# Side-chain changes in a nanobody against a DUF5666 protein

The target was a DUF5666 domain-containing protein from Chloroflexota, possibly a single domain of it.

Target sequence: MALILFQFAVLSCAKAMTDSDLGIDRGLVSEVSALSLTTVNWFEIEAEAGTVIRFRAEGSLGEFTPSHLRQHMITGEPVLVSFVIRKGEKIAIEVEDSSLP

Starting nanobody, numbered sequentially along the chain: QVQLQESGGGLVQAGGSLRLSCAASGYTPSIHIMGWYRQAPGKEREFVAAIFSRRTTVYADSVKGRFTISRDNAKNTVYLQMNSLKPEDTAVYYCAAVTPNYGLSLYWGQGTQVTVSS

Structure prediction before any mutation:
Amino acid sequence: MALILFQFAVLSCAKAMTDSDLGIDRGLVSEVSALSLTTVNWFEIEAEAGTVIRFRAEGSLGEFTPSHLRQHMITGEPVLVSFVIRKGEKIAIEVEDSSLP
Amino acid sequence: QVQLQESGGGLVQAGGSLRLSCAASGYTPSIHIMGWYRQAPGKEREFVAAIFSRRTTVYADSVKGRFTISRDNAKNTVYLQMNSLKPEDTAVYYCAAVTPNYGLSLYWGQGTQVTVSS
């Protein structure tokens, strides 16, 4: 009688247990809300398949001021947004030009 | 296919320090985010710290001022310096990495145990 031990399921479950608190989204800027000339409140991107994703900002996004984000909206040049999730909200940490077509 | 390997865990007395390392190997173009999560027995996995491609750092409130994350992009390695350790820091610590592909490309390490005794 051959007995086969199943030792693999635990690793798969551990890898799938947590929704990511960290992520990257790419898309076209579709809306920008500003707190000031230099401070973003929130902004949205339209990702592939038309999904709209909202990000809140909790500090400086460096060179990505409200006007810079609106420039991307006008030119149609996509952005790459690196974020953390807090209390169900995506908080943008870094924004950069997307170099991928 | 990024593979993450943690090291540096162990047993330490409260008030002590440990330094965790996580090395990425395999296909590793640009890893935009590297970070640490932890899971104590009977609890959900929780975020600890992350470092982003321009070295912006984010910390959970429970570790601010005690833990420092850093990265060495030439080695595709992230470090977690843990100071002033407390028994409640006892957990398995998991390395995580996020790449800039379409959708979420999230990779996890196998974990390293940190045990803080009083």
């Amino acid at each position: 009688m051959a007995l086969i031990l199943f030792q693999f399921a635990v690793l798969s479950c551990a890898k799938a247990m947590t929704d990511s608190d960290l992520g990257i989204d790419r898309g076209l800027v579709s809306e920008v809300s500003a707190l000031s000339l230099t401070t973003v409140n929130w902004f949205e991107i339209e990702a592939e398949a038309g999904t709209v994703i909202r990000f809140r900002a909790e500090g400086s996004l460096g060179e990505f001021t409200p006007s810079h984000l609106r420039q991307h909206m006008i030119t149609g040049e996509p952005v790459l947004v690196s974020f953390v999730i807090r209390k169900g909200e995506k908080i943008a940490i870094e924004v950069e030009d997307s170099s991928l077509p | 296919q990024v593979q993450l390997q943690e090291s540096g865990g162990g047993l330490v007395q409260a008030g002590g320090s440990l330094r965790l390392s996580c090395a990425a190997s395999g296909y590793t173009p640009s890893i935009h985010i590297m970070g640490w999560y932890r899971q104590a027995p009977g609890k959900e996995r929780e975020f600890v710290a992350a470092i982003f491609s321009r070295r912006t750092t984010v910390y959970a409130d429970s570790v601010k001022g005690r833990f420092t994350i850093s990265r060495d992009n030439a080695k595709n390695t992230v470090y977690l310096q843990m100071n002033s350790l407390k028994p409640e820091d006892t957990a398995v610590y998991y390395c995580a990495a996020v790449t800039p592909n379409y959708g979420l490309s999230l990779y996890w390490g196998q974990g390293t145990q940190v045990t803080v005794s009083s």

Every structure and binding change here was predicted by computer, with nothing measured in a lab.

1. The predicted effect of F52→E with R54→K, both in the binder's CDR2, was much weaker binding. F52 had rested against target L22, S82, F83, I93 and E94, while R54 bonded to E94 through its backbone. No reliable binding position emerged. I suspected the glutamate, a negative charge on a largely greasy patch beside acidic E94.

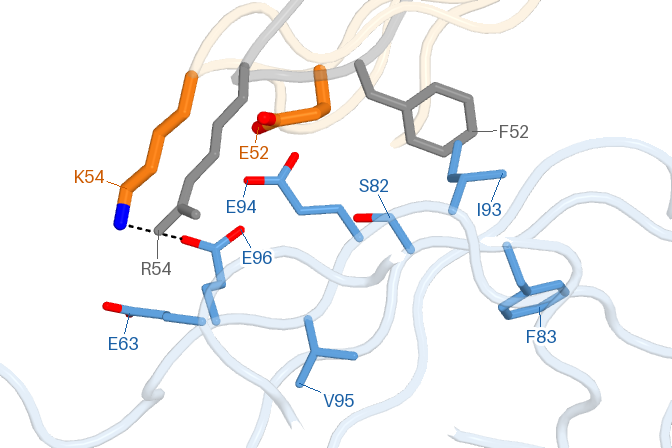
F52→E and R54→K near target F83, I93 and E94, with old side chains gray, new ones orange and target residues blue. These views use one predicted model apiece and draw its polar contacts as dashes; the text follows the consensus of the predictions, so the two can differ.

2. Back on the starting nanobody, the predicted binding verdict for I33→R with R54→L: worsened. I33, in CDR1, had covered target L22, G23 and I24, and the new complex was too uncertain to read. Arginine plausibly suited that nonpolar stretch poorly, though the changes weren't separated.

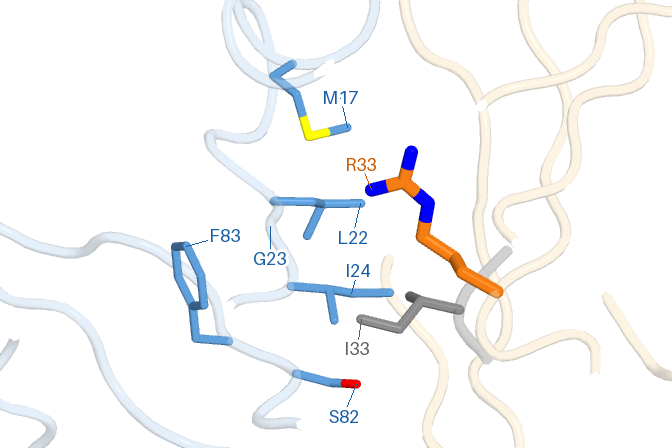
I33→R beside target L22, G23 and I24.

3. If I had to sum up the prediction for I33→N with P100→A in a word, it'd be worse. The binder's P100, in CDR3, had touched target I24 and L80, with a backbone hydrogen bond to R26. Again the placement was uncertain. Both changes may have withdrawn nonpolar surface from around I24.

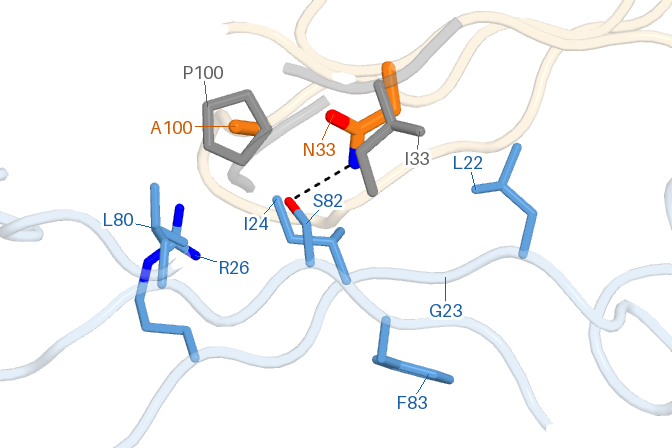
I33→N and P100→A near target L22, I24, R26 and L80.

4. The expected effect of P100→I with L104→I, both in CDR3, was stronger binding. The binder's I100 kept target L80 and reached the target's L100, giving up I24 and the R26 bond, while binder H32 lost L80. Position 104 went from grazing G23 to lying against I24 and D25, which perhaps outweighed those losses. This became the running best.

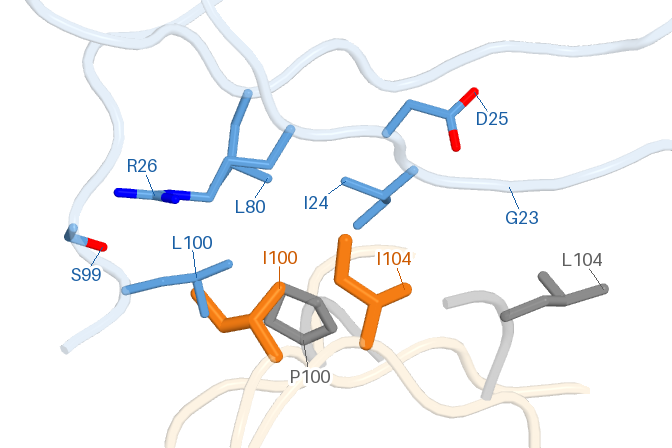
P100→I and L104→I near target I24, D25, L80 and L100.

5. The computed verdict for I33→L with I104→H: greatly worsened. Both binder isoleucines had touched target I24, and their replacements left no trustworthy complex. Leucine branches differently and histidine is more polar, so either could have spoiled the fit.

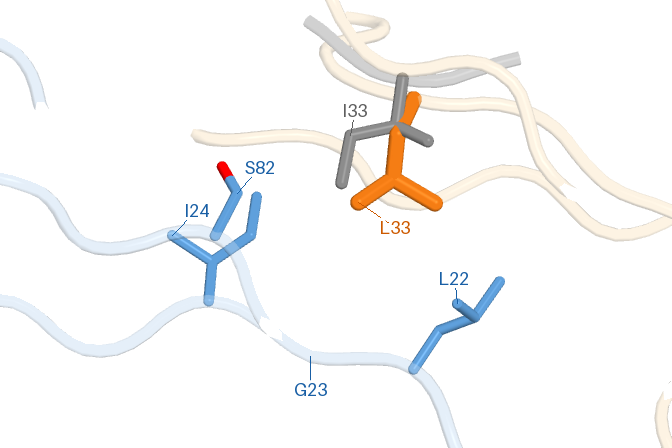
I33→L beside target L22, G23 and I24.

6. In a word, the prediction for R54→L with V98→L was better. The binder's L54 kept the backbone bond and side-chain contact with target E94 and added E96. In CDR3, position 98 switched from I24 to L22. Binder H32 regained L80 and I100 picked up I24, although I33 lost L22, Y37 lost a contact with D21, and S53 lost a hydrogen bond to E94. The leucines may have seated the loops more snugly. Both went forward in the new running best, and I33→R now looked the likelier culprit in design 2.

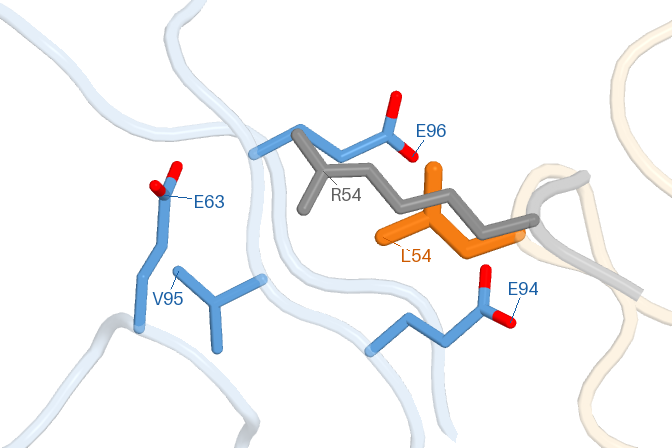
R54→L beside target E94, V95 and E96.

7. With L54→M and R55→Y, binding was expected to be neither stronger nor weaker. Both CDR2 positions kept their backbone bonds to target E94. M54 lost E96, while binder S53 recovered its bond to E94. Backbone bonding can survive a side-chain swap, which probably explained the tolerance. The running best stayed.

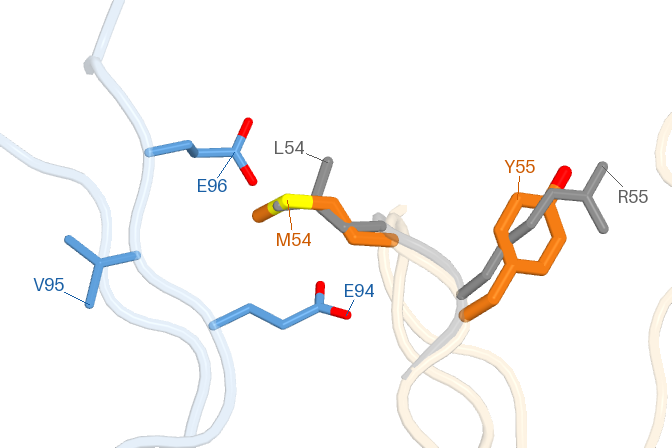
L54→M and R55→Y near target E94, V95 and E96.

8. The modelled verdict for V58→T with L98→I: worsened. The binder's V58, in CDR2, had nestled against target V84 and I93, and threonine traded that for a hydrogen bond to R86. I98 kept L22 and added I24. My guess was that the polar bond didn't repay the lost hydrophobic contact.

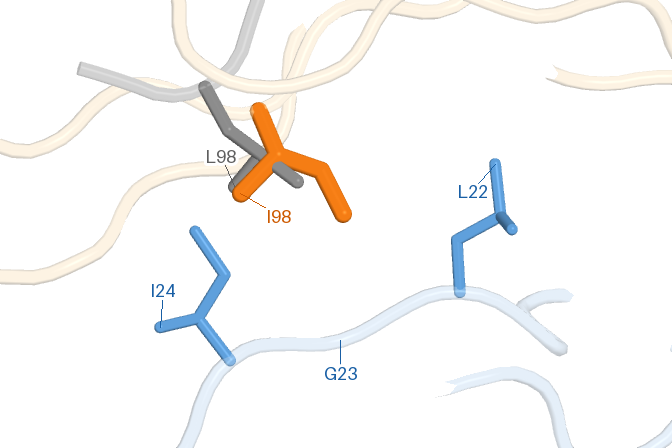
L98→I beside target L22, G23 and I24.

9. Summing up the prediction for F52→N with L98→I took two words: much worse. The binder's F52 had spanned target L22, S82, F83, V84, I93 and E94, and L98 had touched L22. No dependable arrangement remained. Since design 8 had stayed in place with I98, suspicion fell on replacing the broad ring with small, polar asparagine.

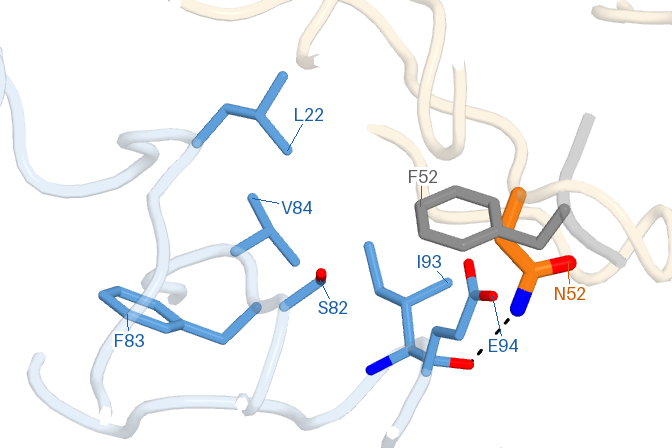
F52→N among target L22, F83, V84, I93 and E94.

10. The modelled effect of H32→Y with S53→A was far weaker binding. In the binder's CDR1, Y32 still touched target I24 and L80 but lacked histidine's hydrogen bond to E96. A53 kept its backbone bond to E94, and I33 regained L22. The missing E96 bond was the most visible explanation.

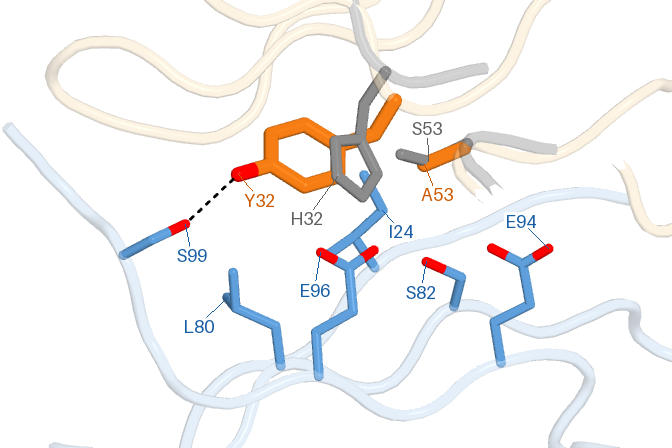
H32→Y and S53→A near target I24, L80, E94 and E96.

11. The predicted verdict for L54→G with I100→A: sharply worsened. The binder shifted. G54 kept only its backbone bond to target E94, while A100 held I24 and L80 and bonded to R26. Binder I33 regained L22 and S53 its E94 bond, but A50 and F52 came off L22, and T56 lost its backbone bond to E94. Smaller side chains and glycine's flexibility may have unsettled the loops.

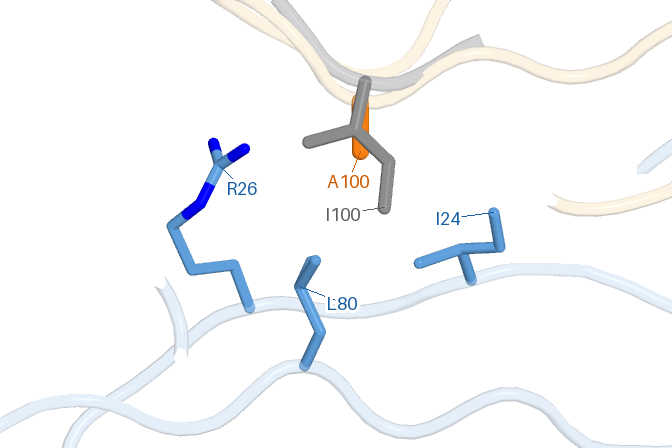
I100→A near target I24, R26 and L80, with the old binder laid onto the new pose.

12. My word for the predicted effect of H32→R with T56→N would be neutral. The binder's R32 kept target I24, lost L80 and formed a salt bridge with E96. In CDR2, N56 retained I93 and a hydrogen bond to E94, but lost threonine's backbone bond and snug contact there. Binder I33 gained S82 and L54 lost E96. The salt bridge possibly offset the losses, and neither change was kept.

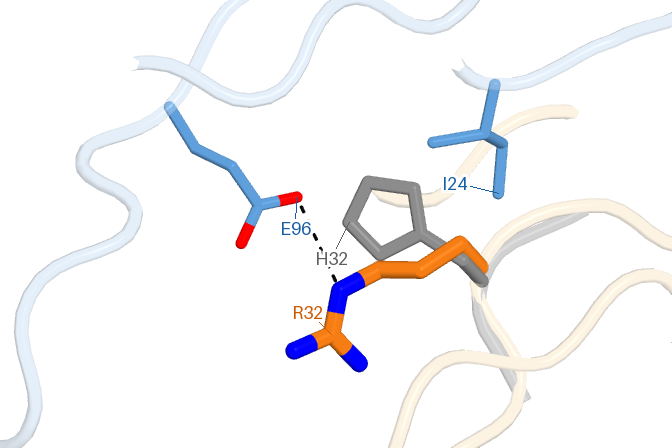
H32→R beside target I24 and E96, with the old binder laid onto the new pose.

13. F52→I with T56→A was expected to make binding much weaker. The binder gave up its ring over the target's L22, F83 and I93 patch, along with T56's hydroxyl beside E94, and found no convincing position. Being hydrophobic may not have been enough at 52, though alanine could have shared the blame.

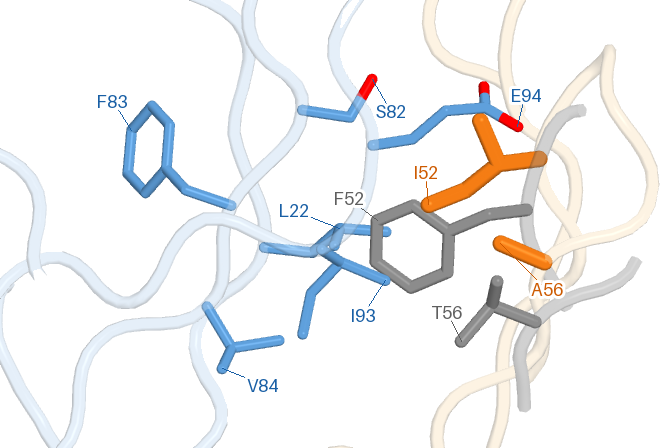
F52→I and T56→A near target L22, F83, I93 and E94.

14. The computed verdict for S53→R with I104→E: steady. The binder's R53 kept the backbone bond to target E94 and added close contact and a salt bridge with E96. E104 exchanged nonpolar contact with I24 for a hydrogen bond to its backbone. A gain and a loss might have cancelled, and the running best stood.

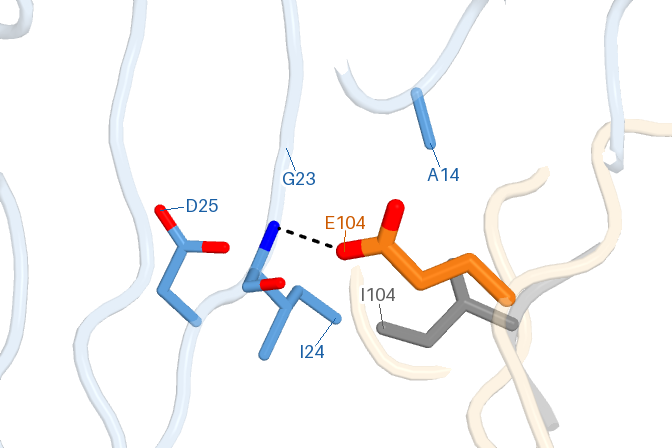
I104→E near target G23, I24 and D25, with the old binder laid onto the new pose.

15. Put briefly, the prediction for F52→Y with L98→Y was far worse. The binder's Y52 bonded to the backbone of target F83 but lost L22 and V84. Y98 stayed against L22 and bonded to its backbone. Despite those new hydrogen bonds, the extra bulk and polarity probably disturbed the hydrophobic fit around L22.

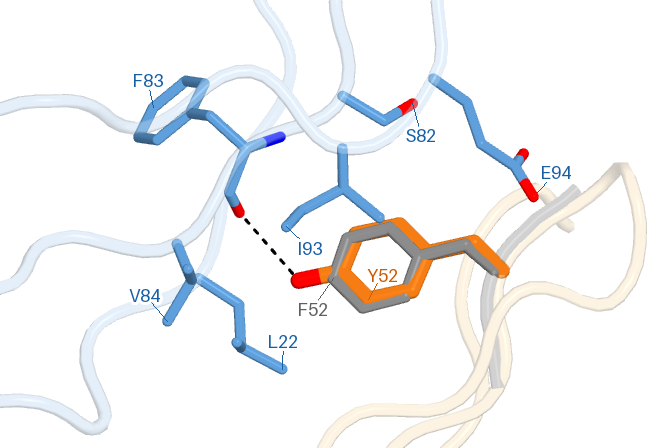
F52→Y among target L22, F83, V84 and I93, with the old binder laid onto the new pose.

16. The predicted effect of S53→A with T56→S was stronger binding. The binder's A53 kept its backbone bond to target E94. S56 preserved threonine's backbone and side-chain bonding to E94 but no longer touched I93. The contacts didn't explain the gain, though A53's presence here pointed to H32→Y as the trouble in design 10. This became the running best.

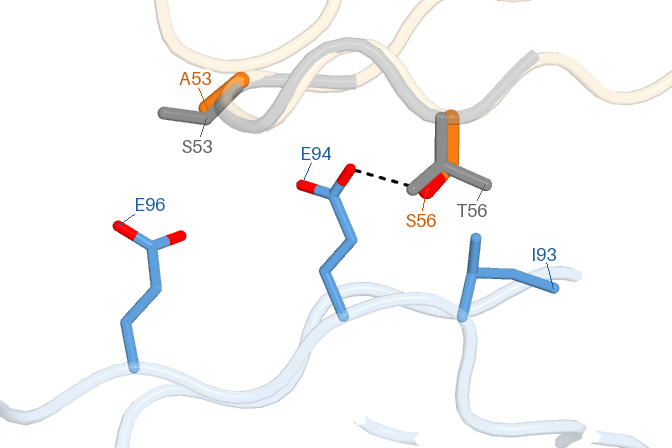
T56→S and S53→A near target I93, E94 and E96.

17. The predicted verdict for H32→R with G103→I: steady. The binder's R32 again kept target I24, lost L80 and formed a salt bridge with E96. Position 103, in CDR3, made no lasting contact before or after. Binder I33 gained S82 and Y102 bonded to R26 through its backbone, while L54 lost E96 and I100 lost I24. These trades apparently balanced, and neither change was kept.

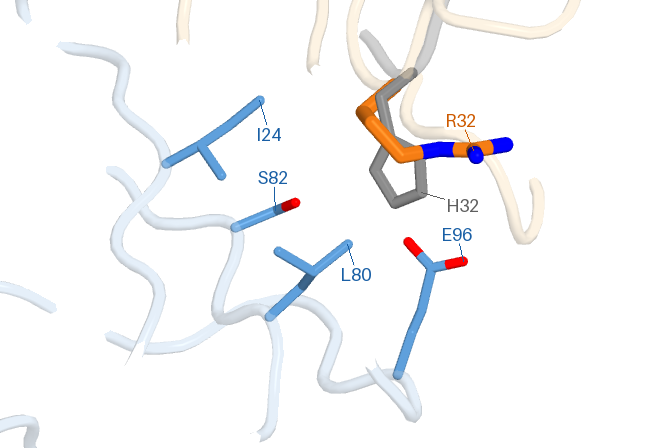
H32→R near target I24, L80 and E96, with the old binder laid onto the new pose.

The overall best was design 16, carrying S53→A, R54→L, T56→S, V98→L, P100→I and L104→I. It had a confidently modelled interface and was predicted to bind far better than the start.

Final sequence: QVQLQESGGGLVQAGGSLRLSCAASGYTPSIHIMGWYRQAPGKEREFVAAIFALRSTVYADSVKGRFTISRDNAKNTVYLQMNSLKPEDTAVYYCAALTINYGISLYWGQGTQVTVSS

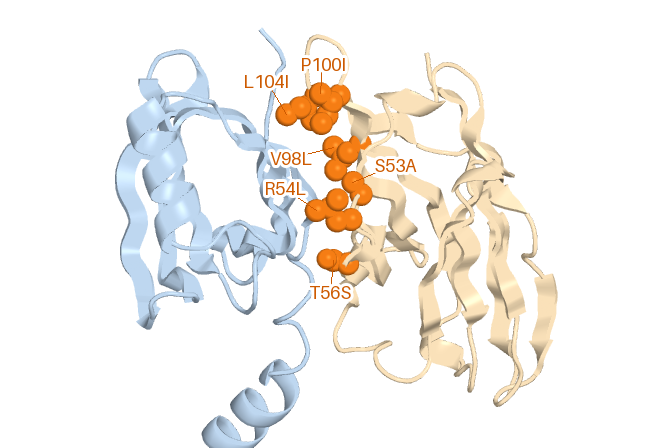
The whole final complex, with the target pale blue, the binder pale orange and side chains that differ from the start as orange spheres.

So what did this target want? With changes always paired, single-position lessons remained inferences, but the predictions favored hydrophobic cover for its strands. Binder F52 lay across target L22, F83, V84 and I93, with V58 alongside. Framework Y37 and F47 joined A50 and L98 around target L22, while isoleucines at binder positions 33, 100 and 104 gathered on I24, with I100 also reaching L80.

Along the acidic edge, the predictions favored backbone bonds from binder positions 53 to 56 to target E94, with alanine at 53, a long side chain such as leucine at 54, and a small hydroxyl-bearing one at 56. Position 32 seemed to need a partner for target E96, either histidine or arginine.

What the predictions disfavored was replacing binder F52 or I33, even conservatively, placing tyrosine at 32, shrinking 54 and 100 together, and trading hydrophobic contact for hydrogen bonds at 52 or 58.